DUF503 domain-containing protein from Chloroflexota was the target, and the binder was a nanobody, with both chains numbered sequentially as shown.

Target: MNVAVCALKFRLPENHSLKGKRQIVHSITGRLQNRFHVTAAEVEGQGLWQVCTIGIACVSNCGEHARETIEHAVAFVVEGYPDIEVLGVRMEVIPVD

Starting nanobody: QVQLQESGGGLVQPGGSLRLSCAASGDISSILAMGWYRQSPGKQRELVATIFNDGYTLHVYSVKGRFTISRENAKNAWYLQMNSLKPEDTGVYYCHAGFEYGPGSWGQGTQVTVSS

In silico complex, binder last:
Amino acid sequence: MNVAVCALKFRLPENHSLKGKRQIVHSITGRLQNRFHVTAAEVEGQGLWQVCTIGIACVSNCGEHARETIEHAVAFVVEGYPDIEVLGVRMEVIPVD
Amino acid sequence: QVQLQESGGGLVQPGGSLRLSCAASGDISSILAMGWYRQSPGKQRELVATIFNDGYTLHVYSVKGRFTISRENAKNAWYLQMNSLKPEDTGVYYCHAGFEYGPGSWGQGTQVTVSS
């Protein structure tokens, strides 16, 4: 069994409220879960208006498939939300014996 | 406190290649991510590719396999190798430096035109 995990960090230069950020995060995480069947949540910076870190995880019996799912999810966010400025992507595939 | 200068743009035929360069000066050690963005006339600026300080790279679907972002630490320079260029790649290409805190830094842009 393999778990693919990713932390996607980005800036929202057009966002000027905590409420606005929460709406954007809710949109991103909801769409990720619906389209890719992944777990997604904001994992850092909840009090910040313009910086967000979203954690994404999925499980597969094939590490290559798990990695590909996460890569597609990241691309979906980056391309679907053109106002963001990407600051970091950390991706790891963890075998679970 | 980072200044960015792009170069390497120009006019090229479809299927051709260009290499964009971004030279950085100032507080280079504060850079978390270096990206290339592009803007076509009348459209919103969009991400093309990003390289992070750990060397991980991200390319958007429309350029994956054709464009490659890289860096040369000794020269404080970042590059975008653009191969198999298409007319839809036409636009102004901007270098962007992202920081942990505060707004990012942008270059002034370099024009890329892909036309017969």

The structures were model-generated and binding effects were predicted by scoring the modelled interfaces, so nothing below was measured.

The first substitution was G104S, near the end of the binder's CDR3. G104 had no side chain to offer and came only marginally near the target's E85, a strand residue. The binder with G104S was predicted to bind the target more avidly than the starting design, and it became the current lead. In the model, S104 formed a hydrogen bond with E85. The likely reason is polarity: serine brings a small hydroxyl group to a spot facing a charged carboxylate, where glycine had nothing to pair with it.

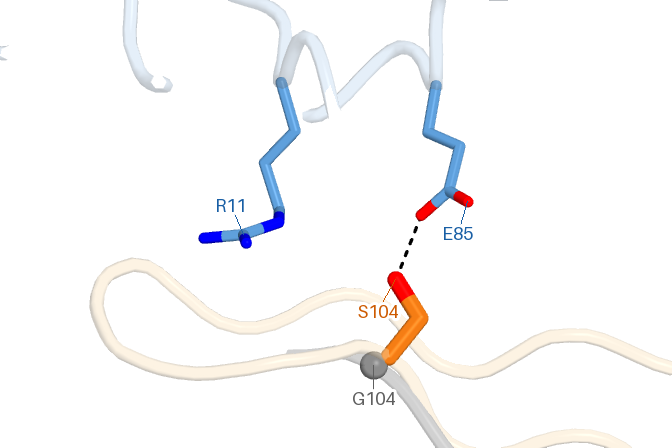
G104S in close-up, with the old side chain gray, the new one orange, and target residues R11 and E85 blue. Throughout, dashed lines are the polar contacts of just the one model drawn; the discussion ignores those that don't recur across predictions.

The second mutant was E100Y + G102A, both in CDR3. E100 had made a salt bridge with the target's K9, and G102 had held the target's R11 through a backbone hydrogen bond. For mutant E100Y + G102A, target binding was predicted to be enhanced, and both substitutions entered the lead. Y100 gave up the salt bridge but lay against K9, L48 and V51 of the target and added a backbone hydrogen bond to R11. A102 kept its own backbone bond to R11. The gain probably owed something to tyrosine's large aromatic ring, which can cover nonpolar neighbours that glutamate suits poorly, though the pair was not separated.

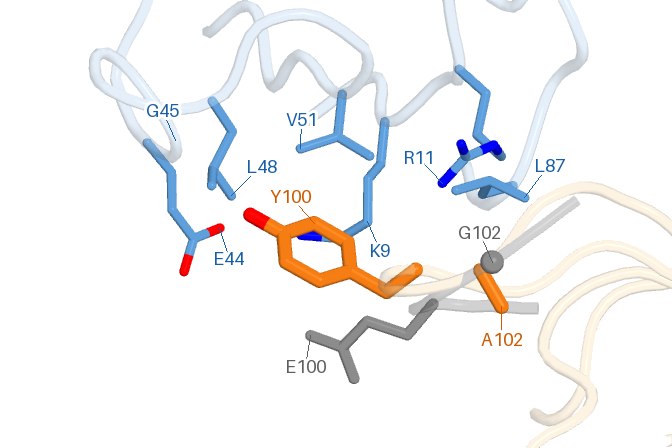
E100Y + G102A beside target residues K9, R11, L48 and V51.

Next came F52V + Y56H + L58Y, all in CDR2. F52 had spread over the target's V86, L87, G88 and V89, Y56 had touched V89, and L58 had rested on V78 of a target helix. As a result of F52V + Y56H + L58Y, predicted affinity toward the target was gained, and the lead took on all three. V52 now met G88 and R90, H56 met R90, and Y58 reached V74 on the helix and V89 on the strand. Elsewhere, the side chain of the binder's Y37 formed a hydrogen bond with the backbone of V86, while Q44 lost its bond to D83. One plausible reason is that Y58, larger than leucine, could touch helix and strand together; the shares of the three remain unknown.

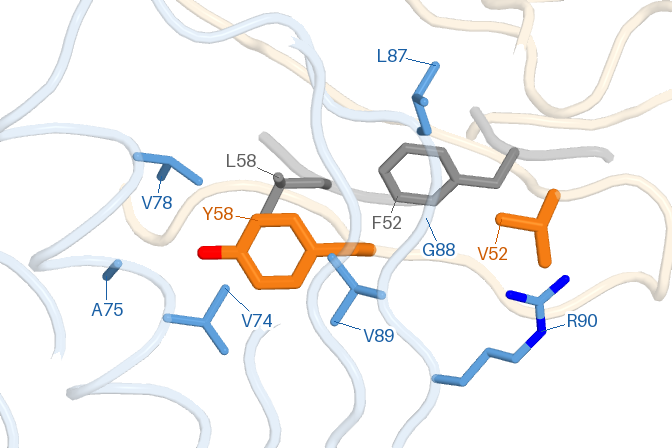
F52V and L58Y against target residues V74, V78, G88, V89 and R90.

F99Y was then tried alone in CDR3. In the current lead, F99 held the target's R11 by a backbone hydrogen bond. With F99Y introduced, the predicted verdict for binding was no change, and the lead stayed as it was. Y99 made the same backbone bond to R11. That fits the result: the contact did not depend on the side chain, and the added hydroxyl found no new partner.

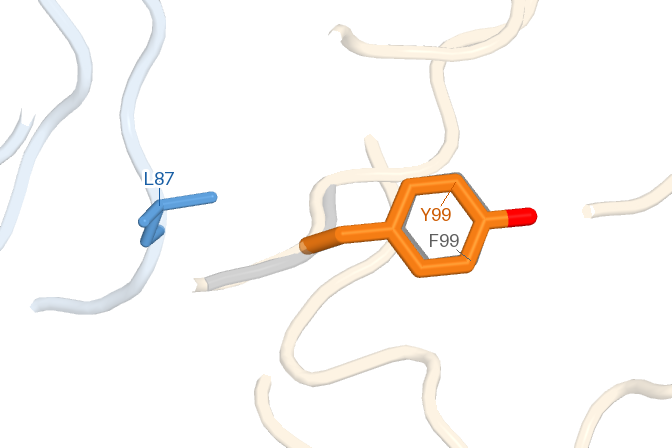
F99Y in close-up, with target residue L87 shown.

The following mutant was A33M + S104R. A33, in CDR1, sat against the target's L87, and S104 held its hydrogen bond to E85. The binder with A33M + S104R was predicted to bind the target far less avidly than the current lead, which was kept. The model could not settle on a trustworthy arrangement of the two chains, so no new contacts can be read from it. Methionine is much bulkier than alanine and may have crowded the site, but the arginine was changed at the same time and the cause stays open.

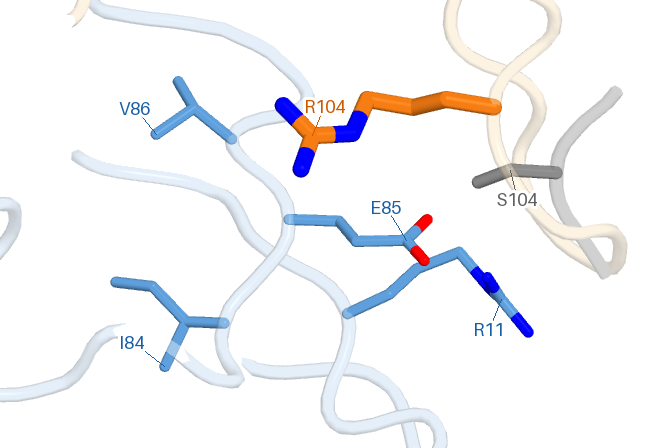
S104R in close-up, with target residues R11, I84, E85 and V86.

Y58I + A102Y + S104M joined one CDR2 substitution to two in CDR3. Y58 touched the target's V74 and V89, A102 bonded to R11 through its backbone, and S104 hydrogen-bonded to E85. For mutant Y58I + A102Y + S104M, predicted target binding was greatly diminished, and the lead was unchanged. I58 still touched V74 and V89, and Y102 kept the backbone bond to R11. M104 lay against E85 and bonded to it through its backbone, while Y37 lost its bond to the backbone of V86. A nonpolar methionine side chain is a poor partner for a charged glutamate, which may be part of the loss.

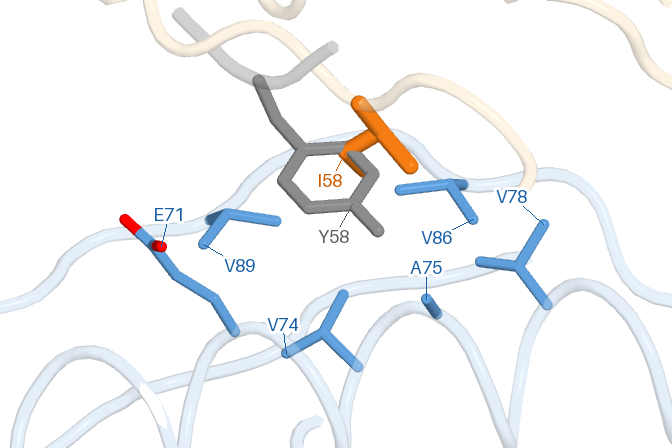
Y58I in close-up, with target residues V74, V78, V86 and V89.

L32F + V52I + H96D spanned all three CDRs. L32 lay against the target's K9 and L87, V52 against G88 and R90, and H96 only skirted E85 and V86. As a result of L32F + V52I + H96D, predicted affinity toward the target was lost by a large margin, and the lead stood. The binder had settled differently on the target: F32 met R67 and V93, I52 met E71, V74 and M91, and D96 formed a salt bridge with R90. The added bulk of phenylalanine and isoleucine may have favoured this shift, but which substitution drove it cannot be told.

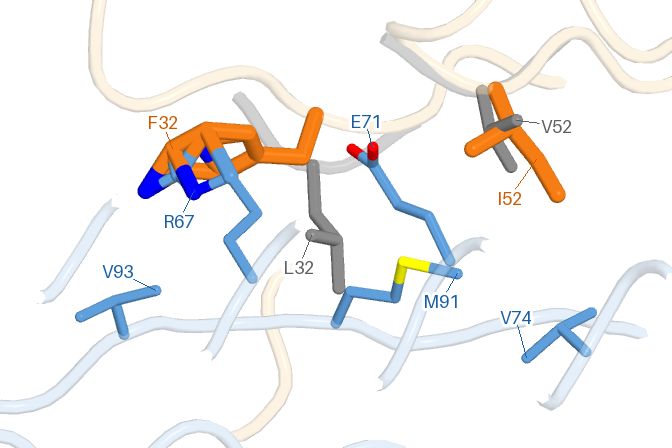
L32F and V52I, with the old binder laid onto the new pose, near target residues R67, E71, V74, M91 and V93.

The next mutant was V52D + Y58W + Y100R. V52 touched the target's G88 and R90, Y58 touched V74 and V89, and Y100 covered K9, L48 and V51 while its backbone bonded to R11. With V52D + Y58W + Y100R introduced, the predicted verdict was impairment, and the lead was retained. D52 gained a salt bridge with R90, and W58 covered more of the helix, including A75 and V78. R100 kept the backbone bond to R11 but stood close to K9. Two positive charges repel, which probably offset those gains.

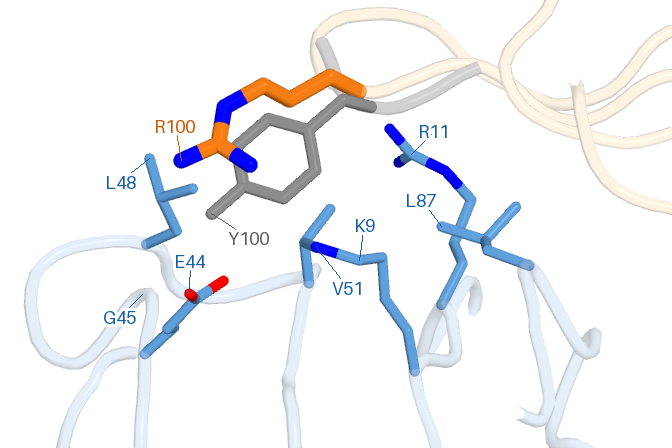
Y100R in close-up, with target residues K9, R11, L48 and V51.

Y58T + Y100F followed, one substitution in CDR2 and one in CDR3. Y58 bridged the target's V74 and V89; Y100 lay on K9, L48 and V51 and bonded to R11 through its backbone. The binder with Y58T + Y100F was expected to bind the target far less avidly than the current lead, which stayed in place. T58 reached only V89. F100 kept K9 and V51 but lost L48 and the backbone bond to R11, although the binder's R45 gained a salt bridge with E85. Threonine is much smaller than tyrosine, which likely explains the lost helix contact; the two effects were not separated.

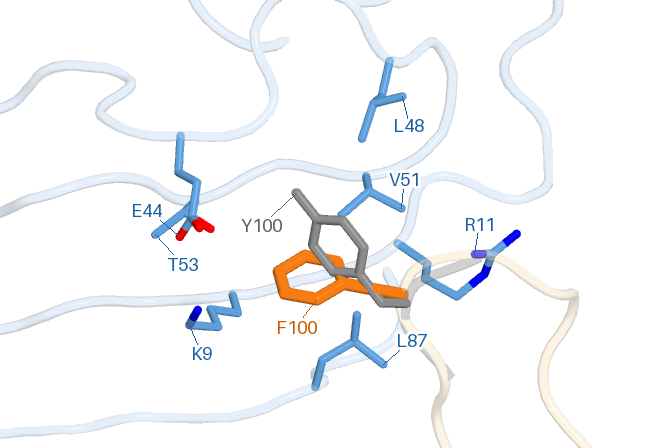
Y100F in close-up, with target residues K9, R11, L48 and V51.

D54E + A102D placed an acid at both positions. D54, in CDR2, made a salt bridge with the target's R90, and A102 made its backbone bond to R11. For mutant D54E + A102D, predicted target binding was preserved, with no reason to replace the lead. E54 held the salt bridge with R90, and D102 held the backbone bond to R11. Glutamate carries the same negative charge as aspartate, which suits the unchanged contact with R90.

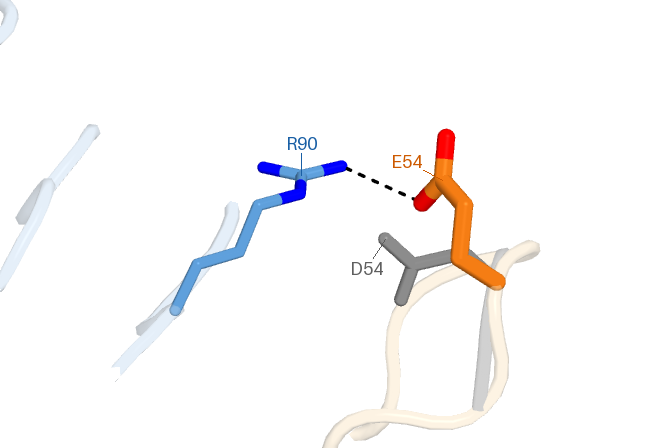
D54E in close-up, facing target residue R90.

Y58L + G98Q + F99L was tried next. Y58 touched the target's V74 and V89, G98 came only loosely near L87, and F99 bonded to R11 through its backbone. As a result of Y58L + G98Q + F99L, predicted affinity toward the target was lost heavily, and the lead remained. No dependable interface emerged from the model, so the new contacts are unknown. Replacing glycine with the longer, polar glutamine near L87 may have been unfavourable, but nothing in the result singles it out.

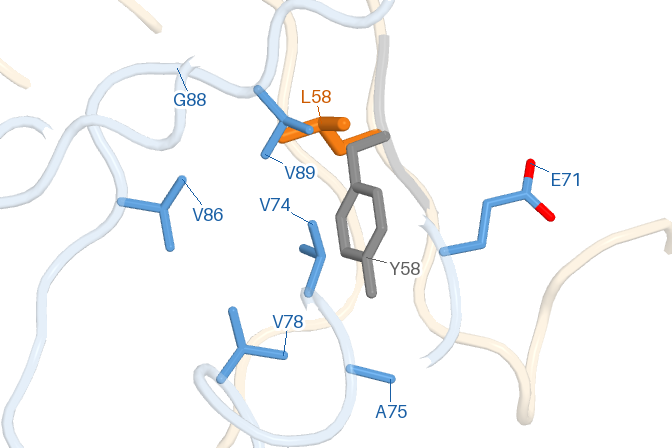
Y58L laid onto the earlier design's pose, with target residues V74, V78, V86 and V89.

H56Y + F99P + A102R came next. H56, in CDR2, rested on the target's R90, while F99 and A102 each bonded to R11 through the backbone. With H56Y + F99P + A102R introduced, the predicted verdict was severe impairment, and the lead held. Y56 actually gained contacts, touching V89, R90 and M91, with its side chain hydrogen-bonded to the backbone of M91. R102 kept its backbone bond, but P99 lost the one to R11. Proline restricts the backbone, a likely reason for that loss, though the whole drop cannot be assigned to it.

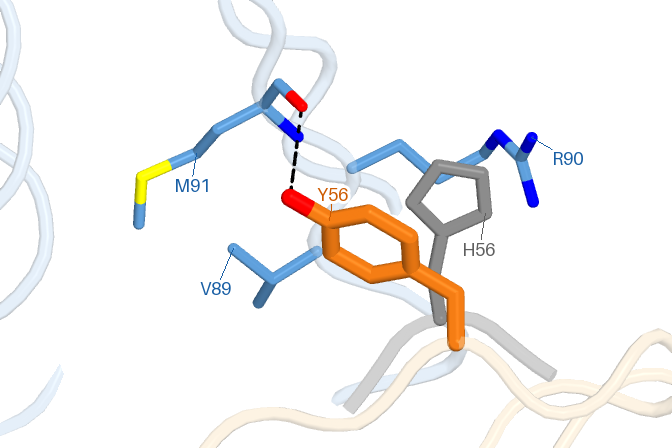
H56Y from this mutant, with target residues V89, R90 and M91.

H56Y returned in H56Y + F99Y + Y101P. H56 touched the target's R90, F99 bonded to R11 through its backbone, and Y101 merely grazed R11 and L48. The binder with H56Y + F99Y + Y101P was predicted to bind the target less avidly than the current lead, which was kept. Y56 touched V89, R90 and M91, Y99 kept its bond, and P101 made a backbone bond to R11. Y100, however, lost K9 and its own backbone bond to R11. The rigid proline next door may have displaced it. F99Y alone had been neutral, so it is an unlikely sole cause.

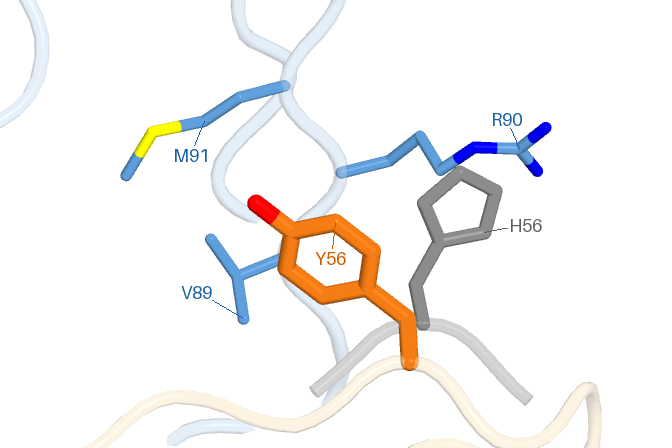
H56Y alongside target residues V89, R90 and M91.

L32I + T50S + S104R was then tested. L32 touched the target's K9 and L87, T50 was only marginally near V86, and S104 hydrogen-bonded to E85. For mutant L32I + T50S + S104R, predicted target binding was sharply diminished, and the lead was not replaced. I32 kept L87 but lost K9, and S50 stayed peripheral. R104 lay on E85 without a modelled salt bridge, and both Y37's bond to V86 and F99's to R11 disappeared. Arginine's size may have disturbed the fit around E85, since its charge alone should have suited glutamate.

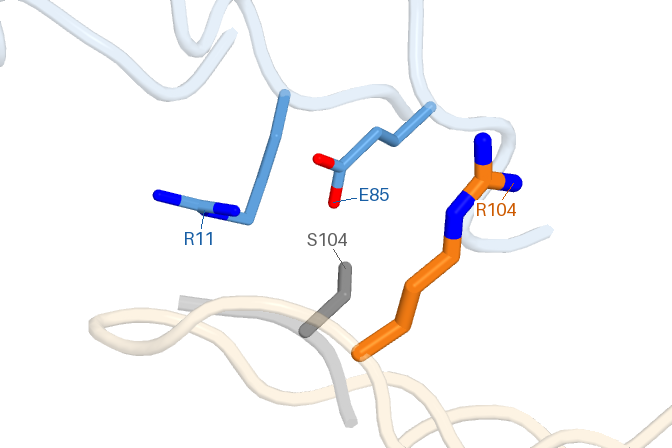
S104R from this mutant, with target residues R11 and E85.

Y100D was tried as a single substitution. Y100 lay across the target's K9, L48 and V51 and bonded to R11 through its backbone. As a result of Y100D, predicted affinity toward the target was neither gained nor lost, and the lead kept its tyrosine. D100 formed a salt bridge with K9 and retained the backbone bond to R11, while contact with L48 and V51 was gone. The attraction between opposite charges probably compensated for the lost aromatic surface.

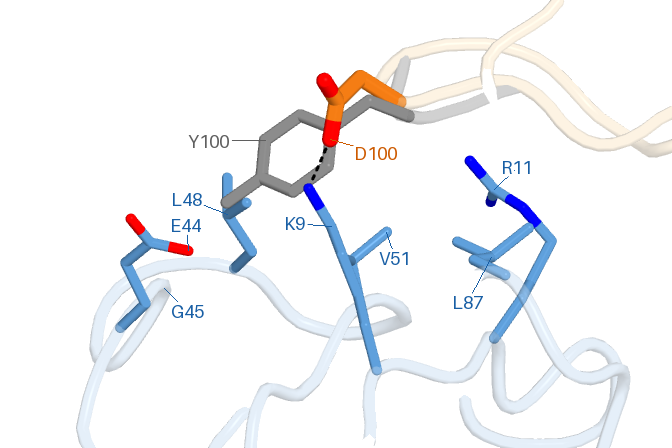
Y100D in close-up, with target residues K9, R11, L48 and V51.

The last mutant was H56A + F99V + Y100F. H56 touched the target's R90, F99 bonded to R11 through its backbone, and Y100 covered K9, L48 and V51 with a backbone bond to R11. With H56A + F99V + Y100F introduced, the predicted verdict was impairment, leaving the lead as it was. V99 and F100 kept all these contacts, but A56 no longer met R90 and only brushed V89. Alanine's small side chain probably explains that missing contact, the clearest change at the three positions, though not proof of the cause.

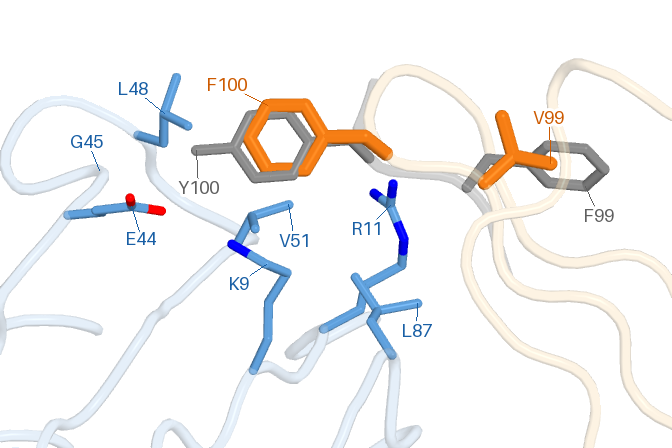
F99V and Y100F, with target residues K9, R11, L48, V51 and L87.

The best design overall was therefore the lead carrying G104S, E100Y, G102A, F52V, Y56H and L58Y, predicted to bind far better than the starting nanobody.

Final nanobody: QVQLQESGGGLVQPGGSLRLSCAASGDISSILAMGWYRQSPGKQRELVATIVNDGHTYHVYSVKGRFTISRENAKNAWYLQMNSLKPEDTGVYYCHAGFYYAPSSWGQGTQVTVSS

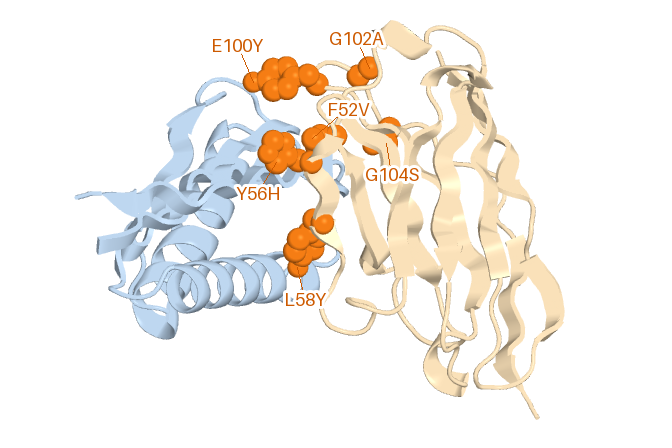
The whole final complex, with the target pale blue, the binder pale orange, and side chains that differ from the start shown as orange spheres.

For this target, the predictions favor a binder that matches a mixed surface: nonpolar patches around V74, L87 and V89, bordered by the charges of K9, R11, E85 and R90. At binder position 104, a small polar serine facing E85 has the firmest support, because G104S was tested alone; arginine and methionine appeared there only in mutants that fell far behind. At 100, tyrosine and aspartate were predicted to serve equally, one by covering K9, L48 and V51, the other by pairing with K9. A positive charge there is best avoided, and phenylalanine appeared only in weaker combinations.

At 58, tyrosine spanning V74 and V89 is favored, while isoleucine, leucine, threonine and tryptophan all came in losing combinations, so none is condemned on its own. At 54, an acid should face R90. Valine at 52 and histidine at 56 belonged to the best design, and their tested replacements never improved it, even when they added contacts. Leucine at 32 and alanine at 33 are also sensible to keep near L87, with less certainty.

The CDR3 backbone should stay free to hold R11. Phenylalanine and tyrosine were interchangeable at 99, and alanine or aspartate at 102 seemed acceptable; prolines at 99 and 101 accompanied losses and are a risk. More contacts did not guarantee a better prediction, so a new one is worth most when the surrounding interface stays in place.